The target is a DUF6908 domain-containing protein from an unclassified Flavobacterium.

Target sequence: METLNTKSRTIFCALIERMGTLDYLKFTNEPMMPLVIEYLNLTISTRFGKGKLYSLCHYFKQNGDQMQDPEMCFIVVDNRTEANSDIDLVSIIPYMFQQALGGIYQESIRFENFKIAEINEKIQRDHTLFADFWLRNIFESGYLDEKM

Starting nanobody, numbered sequentially along the chain: QVQLVESGGGLVQAGGSLRLSCAASGRTESIHMAGWFRQAQGKEREFVATISFSISITYYTNSVKGRFTISRDDATNTVYLQMNSLKPEDTAIYYCAAVAVDEDDSDNINNAEEYWGQGTQVTVSS

Here is the predicted structure of the unmutated complex.
Amino acid sequence: METLNTKSRTIFCALIERMGTLDYLKFTNEPMMPLVIEYLNLTISTRFGKGKLYSLCHYFKQNGDQMQDPEMCFIVVDNRTEANSDIDLVSIIPYMFQQALGGIYQESIRFENFKIAEINEKIQRDHTLFADFWLRNIFESGYLDEKM
Amino acid sequence: QVQLVESGGGLVQAGGSLRLSCAASGRTESIHMAGWFRQAQGKEREFVATISFSISITYYTNSVKGRFTISRDDATNTVYLQMNSLKPEDTAIYYCAAVAVDEDDSDNINNAEEYWGQGTQVTVSS
Repeated sequence: METLNTKSRTIFCALIERMGTLDYLKFTNEPMMPLVIEYLNLTISTRFGKGKLYSLCHYFKQNGDQMQDPEMCFIVVDNRTEANSDIDLVSIIPYMFQQALGGIYQESIRFENFKIAEINEKIQRDHTLFADFWLRNIFESGYLDEKM
Repeated sequence: QVQLVESGGGLVQAGGSLRLSCAASGRTESIHMAGWFRQAQGKEREFVATISFSISITYYTNSVKGRFTISRDDATNTVYLQMNSLKPEDTAIYYCAAVAVDEDDSDNINNAEEYWGQGTQVTVSS
């Protein structure tokens, strides 16, 4: 079960920080697709601690419908405290990939009774590699830049 | 351990088409993702398109959706970028990139290596 790299974890934590107390935040960055982060209001137990489930999704419109391109879901285990803010205390584990064009839906981790029940290690590794690329692209495209 | 060589760039009129190729050599079985980036003069390099080999997905930057298609030929270890309806704004050096993981170290994704080609110029005249 792979976690995102340090740069990706830093970027994801910055997205969560922008949410503040909200369970949902939309980032706009014209002409790029909007980006949505959402807390899914679910926690699960992991060997690293309690994980909160998040969705990260790019949307585009097709005939008035909002379409995912892509959506990924993540387990976020944040063990940082006021005394220790080291990013190495954060684990972010992708578990789902969805893309509306092409009808793609892939789960790499299945949950049961609020715990991890099954892991497809090969798919989960490739979800993690893609998410590392995707988060770098989100950052470099300016989604976290301050806007006037 | 992986080498990437781009070809297919050139000069084309607006509305035209080009097909870029990225031939991979070396330990090509270790490649998990490949893609195209571009850099216009005076700008930072930007993402264009990517293809994930193991999970068979493609992803495009918004400005090229519907015009560009990334594809892979497993038999020749080649990744293509078909560029249609080209615009002057597509003028850039196009780079092929790949992400490789040694299967002997498959339990440690932090050993992923990033490889880049030298780039091929695409110029779209109005």

All structures and effects described here were computed, and none was measured by experiment.

## Variant 1: a threonine in CDR2

The binder was modified through Ser52Thr, and its predicted affinity rose. Ser52 had made no steady contact, whereas threonine packed against the target's Asp126 and hydrogen-bonded to it. The binder's Ser54 and Ile55 gained backbone hydrogen bonds to the same aspartate, although His32 lost its own bond there. The extra methyl group may have helped seat the loop. This variant became the parent sequence.

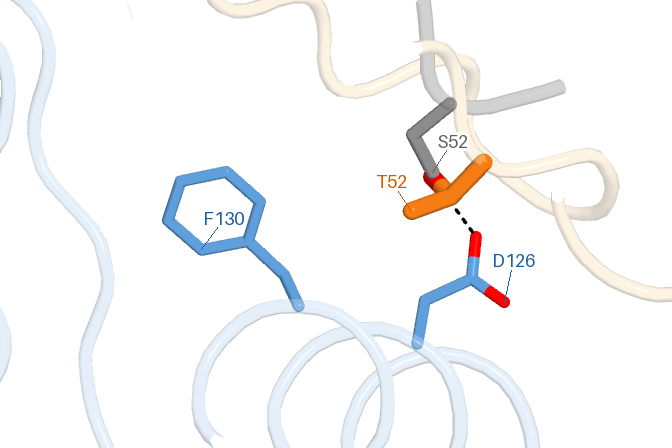
Ser52Thr near target Asp126 and Phe130, with the old side chain gray, the new one orange and target residues blue. In every panel, a dashed line is a polar contact in that particular model; the text goes by what most predictions agree on, which may be fewer bonds.

## Variant 2: a longer acid in CDR3

Modeling suggested that, with Asp107Glu, the binder retained its affinity. Both side chains only grazed the target's Glu2, so the extra length apparently had little to act on. The parent sequence was kept.

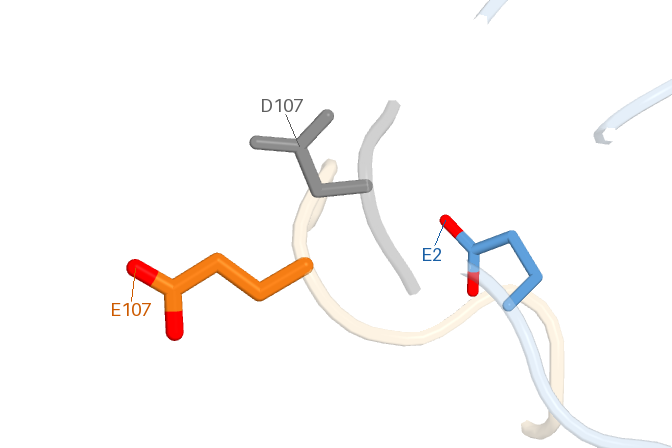
Asp107Glu beside target Glu2.

## Variant 3: positions 52 and 56

Thr52Asn/Ser56Tyr seemed to hurt predicted binding badly. The nanobody adopted a different pose, in which Asn52 hydrogen-bonded to the target's Asp69 instead of Asp126. Position 56, also in CDR2, went from brushing target Asp126 to brushing Phe133. Neither substitution could be blamed alone, and both were dropped.

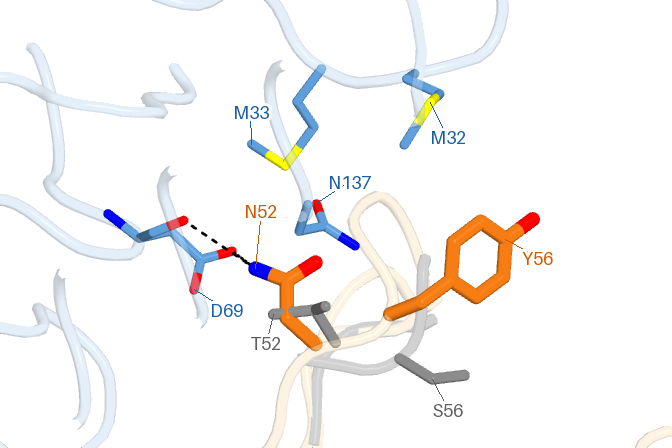
Thr52Asn/Ser56Tyr with target Met32, Met33, Asp69 and Asn137, the old binder laid onto the new pose.

## Variant 4: two hydrophobic swaps

With Met33Ile/Ile57Leu, predicted binding went down sharply. In CDR1, Met33 had lain against the target's Leu129, Phe130 and Phe133, but isoleucine reached only Leu129. In CDR2, Leu57 kept target Phe97 while losing Asp126 and Phe130. Both replacements were still hydrophobic, which suggests that this surface also demands the proper reach and shape. The pair was discarded.

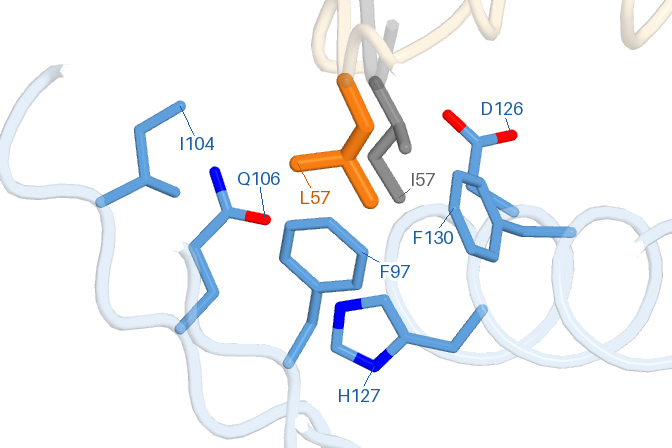
Ile57Leu among target Phe97, Gln106, Asp126 and Phe130.

## Variant 5: two asparagines

With Thr52Asn/Tyr59Asn, modeled binding weakened greatly. The pose changed, and Asn52 again traded the target's Asp126 for Asp69. Tyr59, in CDR2, had rested on target Asp69, Pro70, Phe130 and Phe133, of which the small, polar asparagine retained only Phe130. Both variants with an altered pose shared Asn52, which made it a suspect, though it was never tested alone. The parent sequence stayed.

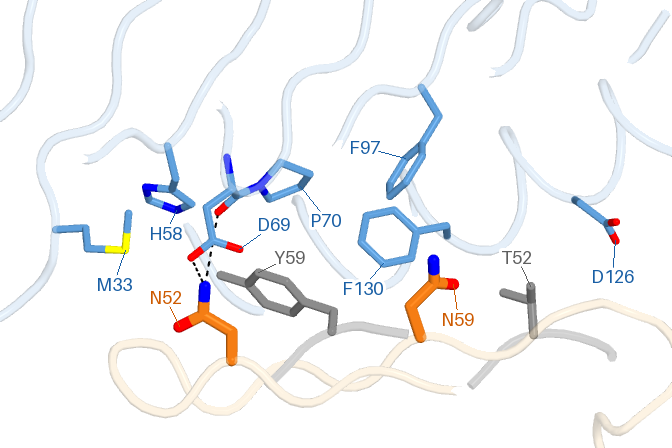
Tyr59Asn/Thr52Asn with target Asp69, Pro70, Asp126 and Phe130.

## Variant 6: positions 52 and 53

Thr52Arg/Phe53Ile lowered the binder's predicted affinity steeply. Arg52 formed a salt bridge with the target's Asp126, hydrogen-bonded to Gln106 and lay against Phe97 and Phe130, while position 53 lost its faint contact with Asp126. Meanwhile, the binder's Ser54 lost its backbone bond to Asp126, and Met33 came off target Leu129. The bulky arginine may have won its contacts at its neighbors' expense. Neither substitution was kept.

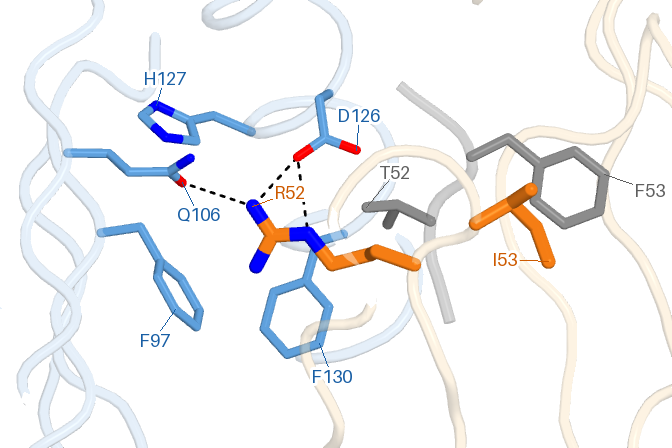
Thr52Arg/Phe53Ile near target Phe97, Gln106, Asp126 and Phe130.

## Variant 7: positions 55 and 59

Modeling suggested that the binder lost affinity with Ile55Val/Tyr59Lys. Val55 preserved the isoleucine's contacts with the target's Ile123 and Asp126. Lys59 made a salt bridge with target Asp69 and still touched Pro70 and Phe130, but not Phe133. The missing aromatic ring was the likelier cause, though the pairing left this uncertain. The parent sequence was retained.

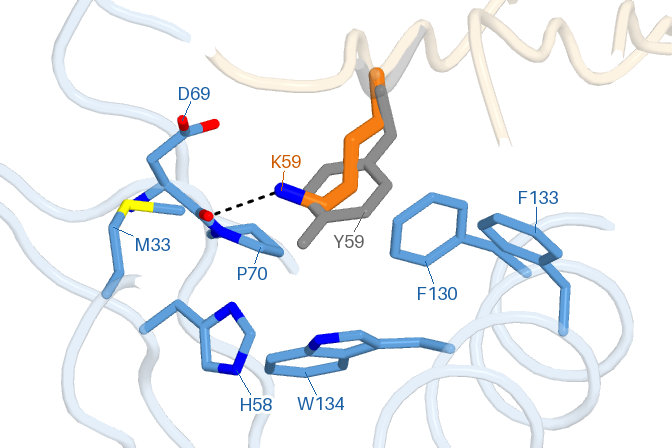
Tyr59Lys among target Asp69, Pro70, Phe130 and Phe133.

## Variant 8: a histidine at 59

Tyr59His appeared to hurt binding in the model. Histidine added a hydrogen bond to the target's Asp69 and stayed on Phe130, but lost Pro70 and Phe133. As a lone substitution, it was clearer evidence that a polar bond could not replace tyrosine's broad coverage of this patch. It was not carried forward.

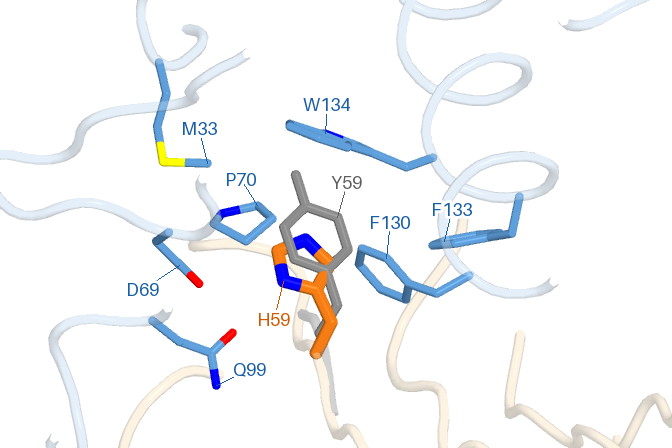
Tyr59His among target Asp69, Pro70, Phe130 and Phe133.

## Variant 9: a lysine at 57

With Ile57Lys, predicted binding dropped severely. Isoleucine had nestled against the target's Phe97, Asp126 and Phe130. The variant could not be placed reliably on the target, so its contacts were unknown. Burying a charge between the phenylalanines was plausibly too costly, and Ile57 stayed.

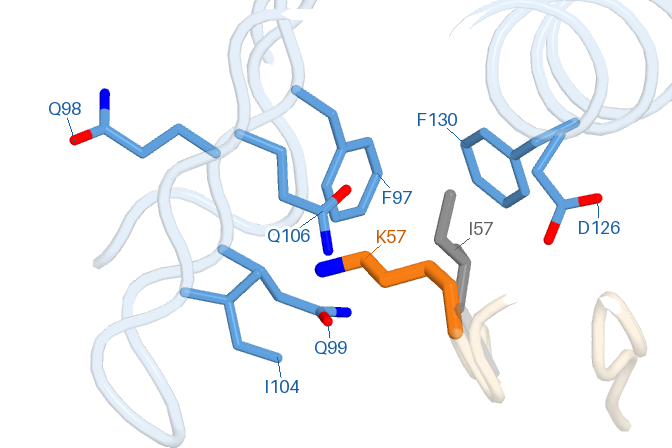
Ile57Lys near target Phe97, Asp126 and Phe130, the variant laid onto the earlier design's pose.

## Variant 10: CDR1 and CDR3 together

With His32Arg/Ala100Val, predicted binding improved. His32 had packed against the target's Arg125 and Leu129. Arginine kept Leu129 but brought a positive charge close to Arg125, which is normally unfavorable. Position 100 made no steady target contact before or after. The contacts did not explain the gain, and both substitutions entered the parent sequence.

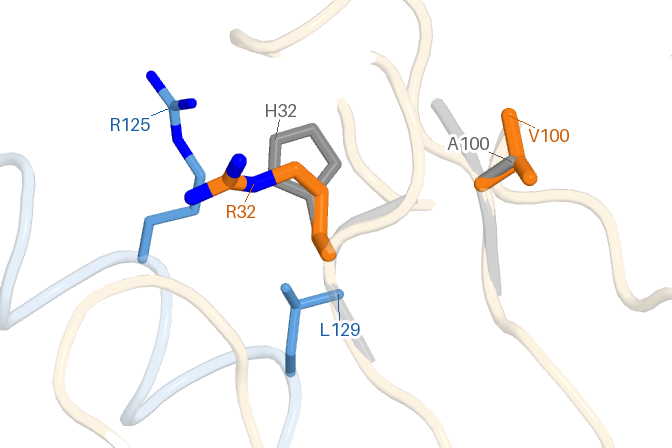
His32Arg/Ala100Val with target Arg125 and Leu129.

## Variant 11: a glycine in CDR3

Ser106Gly left the binder's predicted affinity about the same. Neither residue had a lasting contact with the target. Next door, the binder's Asp107 exchanged its proximity to target Glu2 for a salt bridge with Arg125, without evident benefit. The substitution was not adopted.

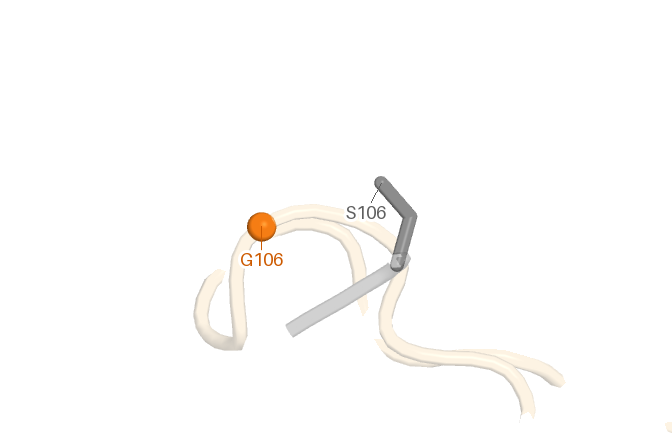
Ser106Gly, the old binder laid onto the new pose, with no target residue close enough to draw.

## Variant 12: positions 58 and 59

Modeling suggested that the binder lost much of its affinity with Thr58Ser/Tyr59Gln. Position 58 gave up its backbone hydrogen bond to the target's Gln99. Gln59 hydrogen-bonded to target Asp69 and Gln99 but lost the tyrosine's contacts with Phe133 and Trp134. The binder's Thr52 and Ser54 also lost their bonds to Asp126. Once more, new polar bonds did not seem to repay lost aromatic packing, though Ser58 may have shared the blame. Both were dropped.

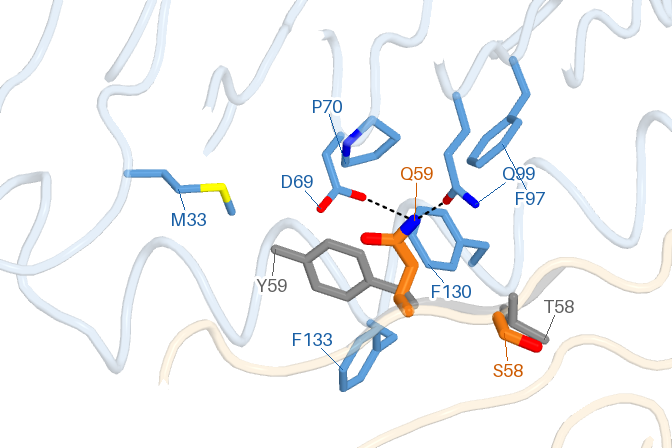
Tyr59Gln/Thr58Ser near target Asp69, Pro70, Gln99, Phe130 and Phe133.

## Variant 13: positions 32 and 53

Arg32Phe/Phe53His seemed to hurt predicted binding heavily. Phe32 removed the like charge beside the target's Arg125 and packed on Asp126 and Leu129, while His53 made no steady contact. However, the binder's Met33 lost target Leu129 and Phe130, and Thr52 lost its hydrogen bond to Asp126. Disturbing these neighbors may have outweighed any electrostatic relief. The parent sequence was unchanged.

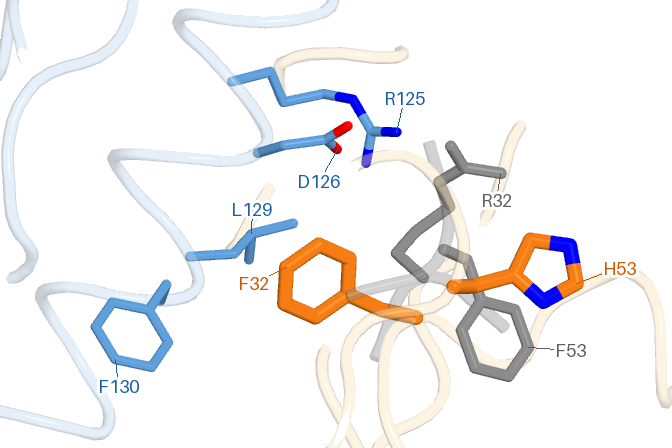
Arg32Phe/Phe53His with target Arg125, Asp126, Leu129 and Phe130.

## Variant 14: positions 54 and 55

With Ser54Asp/Ile55Ser, predicted binding went up. Asp54 added a salt bridge to the target's Arg125 and kept its backbone bond to Asp126, despite their like charges. Ser55 still packed against target Ile123 and Asp126, and added a side-chain hydrogen bond to Asp126 and a backbone bond to Gln106. The binder's Thr52 lost its hydrogen bond but remained in contact. Small polar residues appeared to suit this charged stretch of helix, although the credit could not be divided. The pair joined the parent sequence.

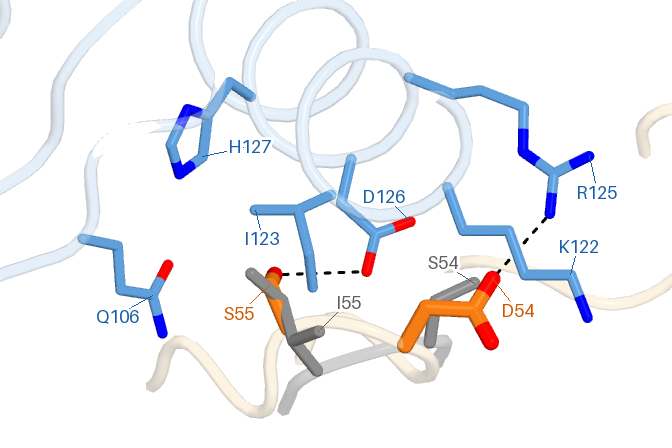
Ile55Ser/Ser54Asp among target Gln106, Lys122, Ile123, Arg125 and Asp126.

## Variant 15: positions 53 and 55

With Phe53Ile/Ser55Thr, modeled binding weakened. Position 53 only skimmed the target's Asp126 either way, and Thr55 kept the serine's hydrogen bonds while adding packing on Gln106. Elsewhere, the binder's Arg32 lost its packing on target Arg125, and Tyr59 lost Asp69 but gained Trp134. The local contacts offered no clear explanation, and the pair was dropped.

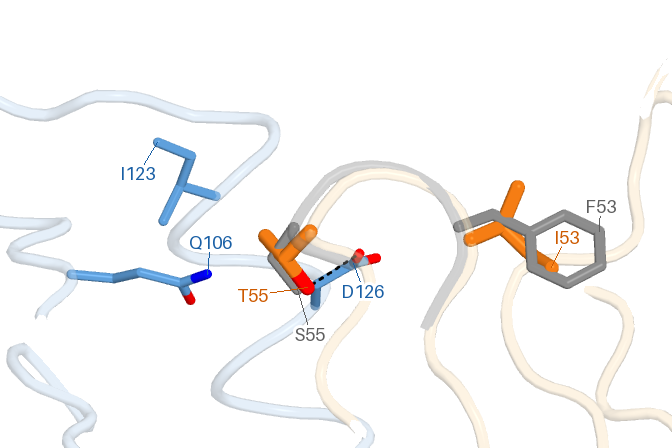
Ser55Thr/Phe53Ile near target Gln106, Ile123 and Asp126.

## What the predictions favor

The best design was variant 14, carrying His32Arg/Ser52Thr/Ser54Asp/Ile55Ser/Ala100Val. It had a confidently modeled interface and was predicted to bind far better than the starting nanobody.

Final sequence: QVQLVESGGGLVQAGGSLRLSCAASGRTESIRMAGWFRQAQGKEREFVATITFDSSITYYTNSVKGRFTISRDDATNTVYLQMNSLKPEDTAIYYCAAVVVDEDDSDNINNAEEYWGQGTQVTVSS

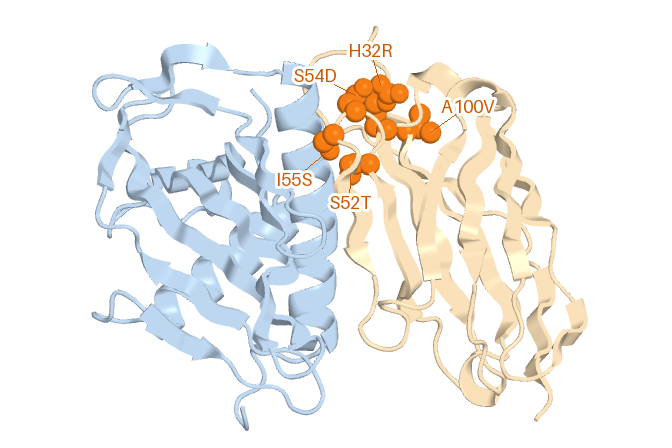
The whole final complex, with the target pale blue, the binder pale orange and side chains that differ from the start as orange spheres.

The predictions favor well-fitted hydrophobic side chains over the target's Phe97, Leu129, Phe130 and Phe133. On the binder, that means a long, flexible methionine at 33, isoleucine at 57 and a large aromatic tyrosine at 59. Around target Arg125 and Asp126, they favor compact polar residues: Thr52, with Asp54 and Ser55 as a pair. Arg32 and Val100 were also favored together, for unclear reasons.

Untested supporting contacts included salt bridges from the binder's Lys65, Glu103 and Glu114 to target Asp69, Arg125 and Arg136, respectively, and packing from Phe47, Thr50, Val101 and Ile109. The substitutions tried at binder positions 106 and 107 made little predicted difference.

The models argue against a charge at binder position 57 and against trading Tyr59 for polar contacts. More tentatively, they disfavor asparagine or arginine at 52 and any replacement of Phe53, since every such variant fared worse, though always alongside another substitution. On this target, an added hydrogen bond or salt bridge is expected to help only if the hydrophobic packing survives.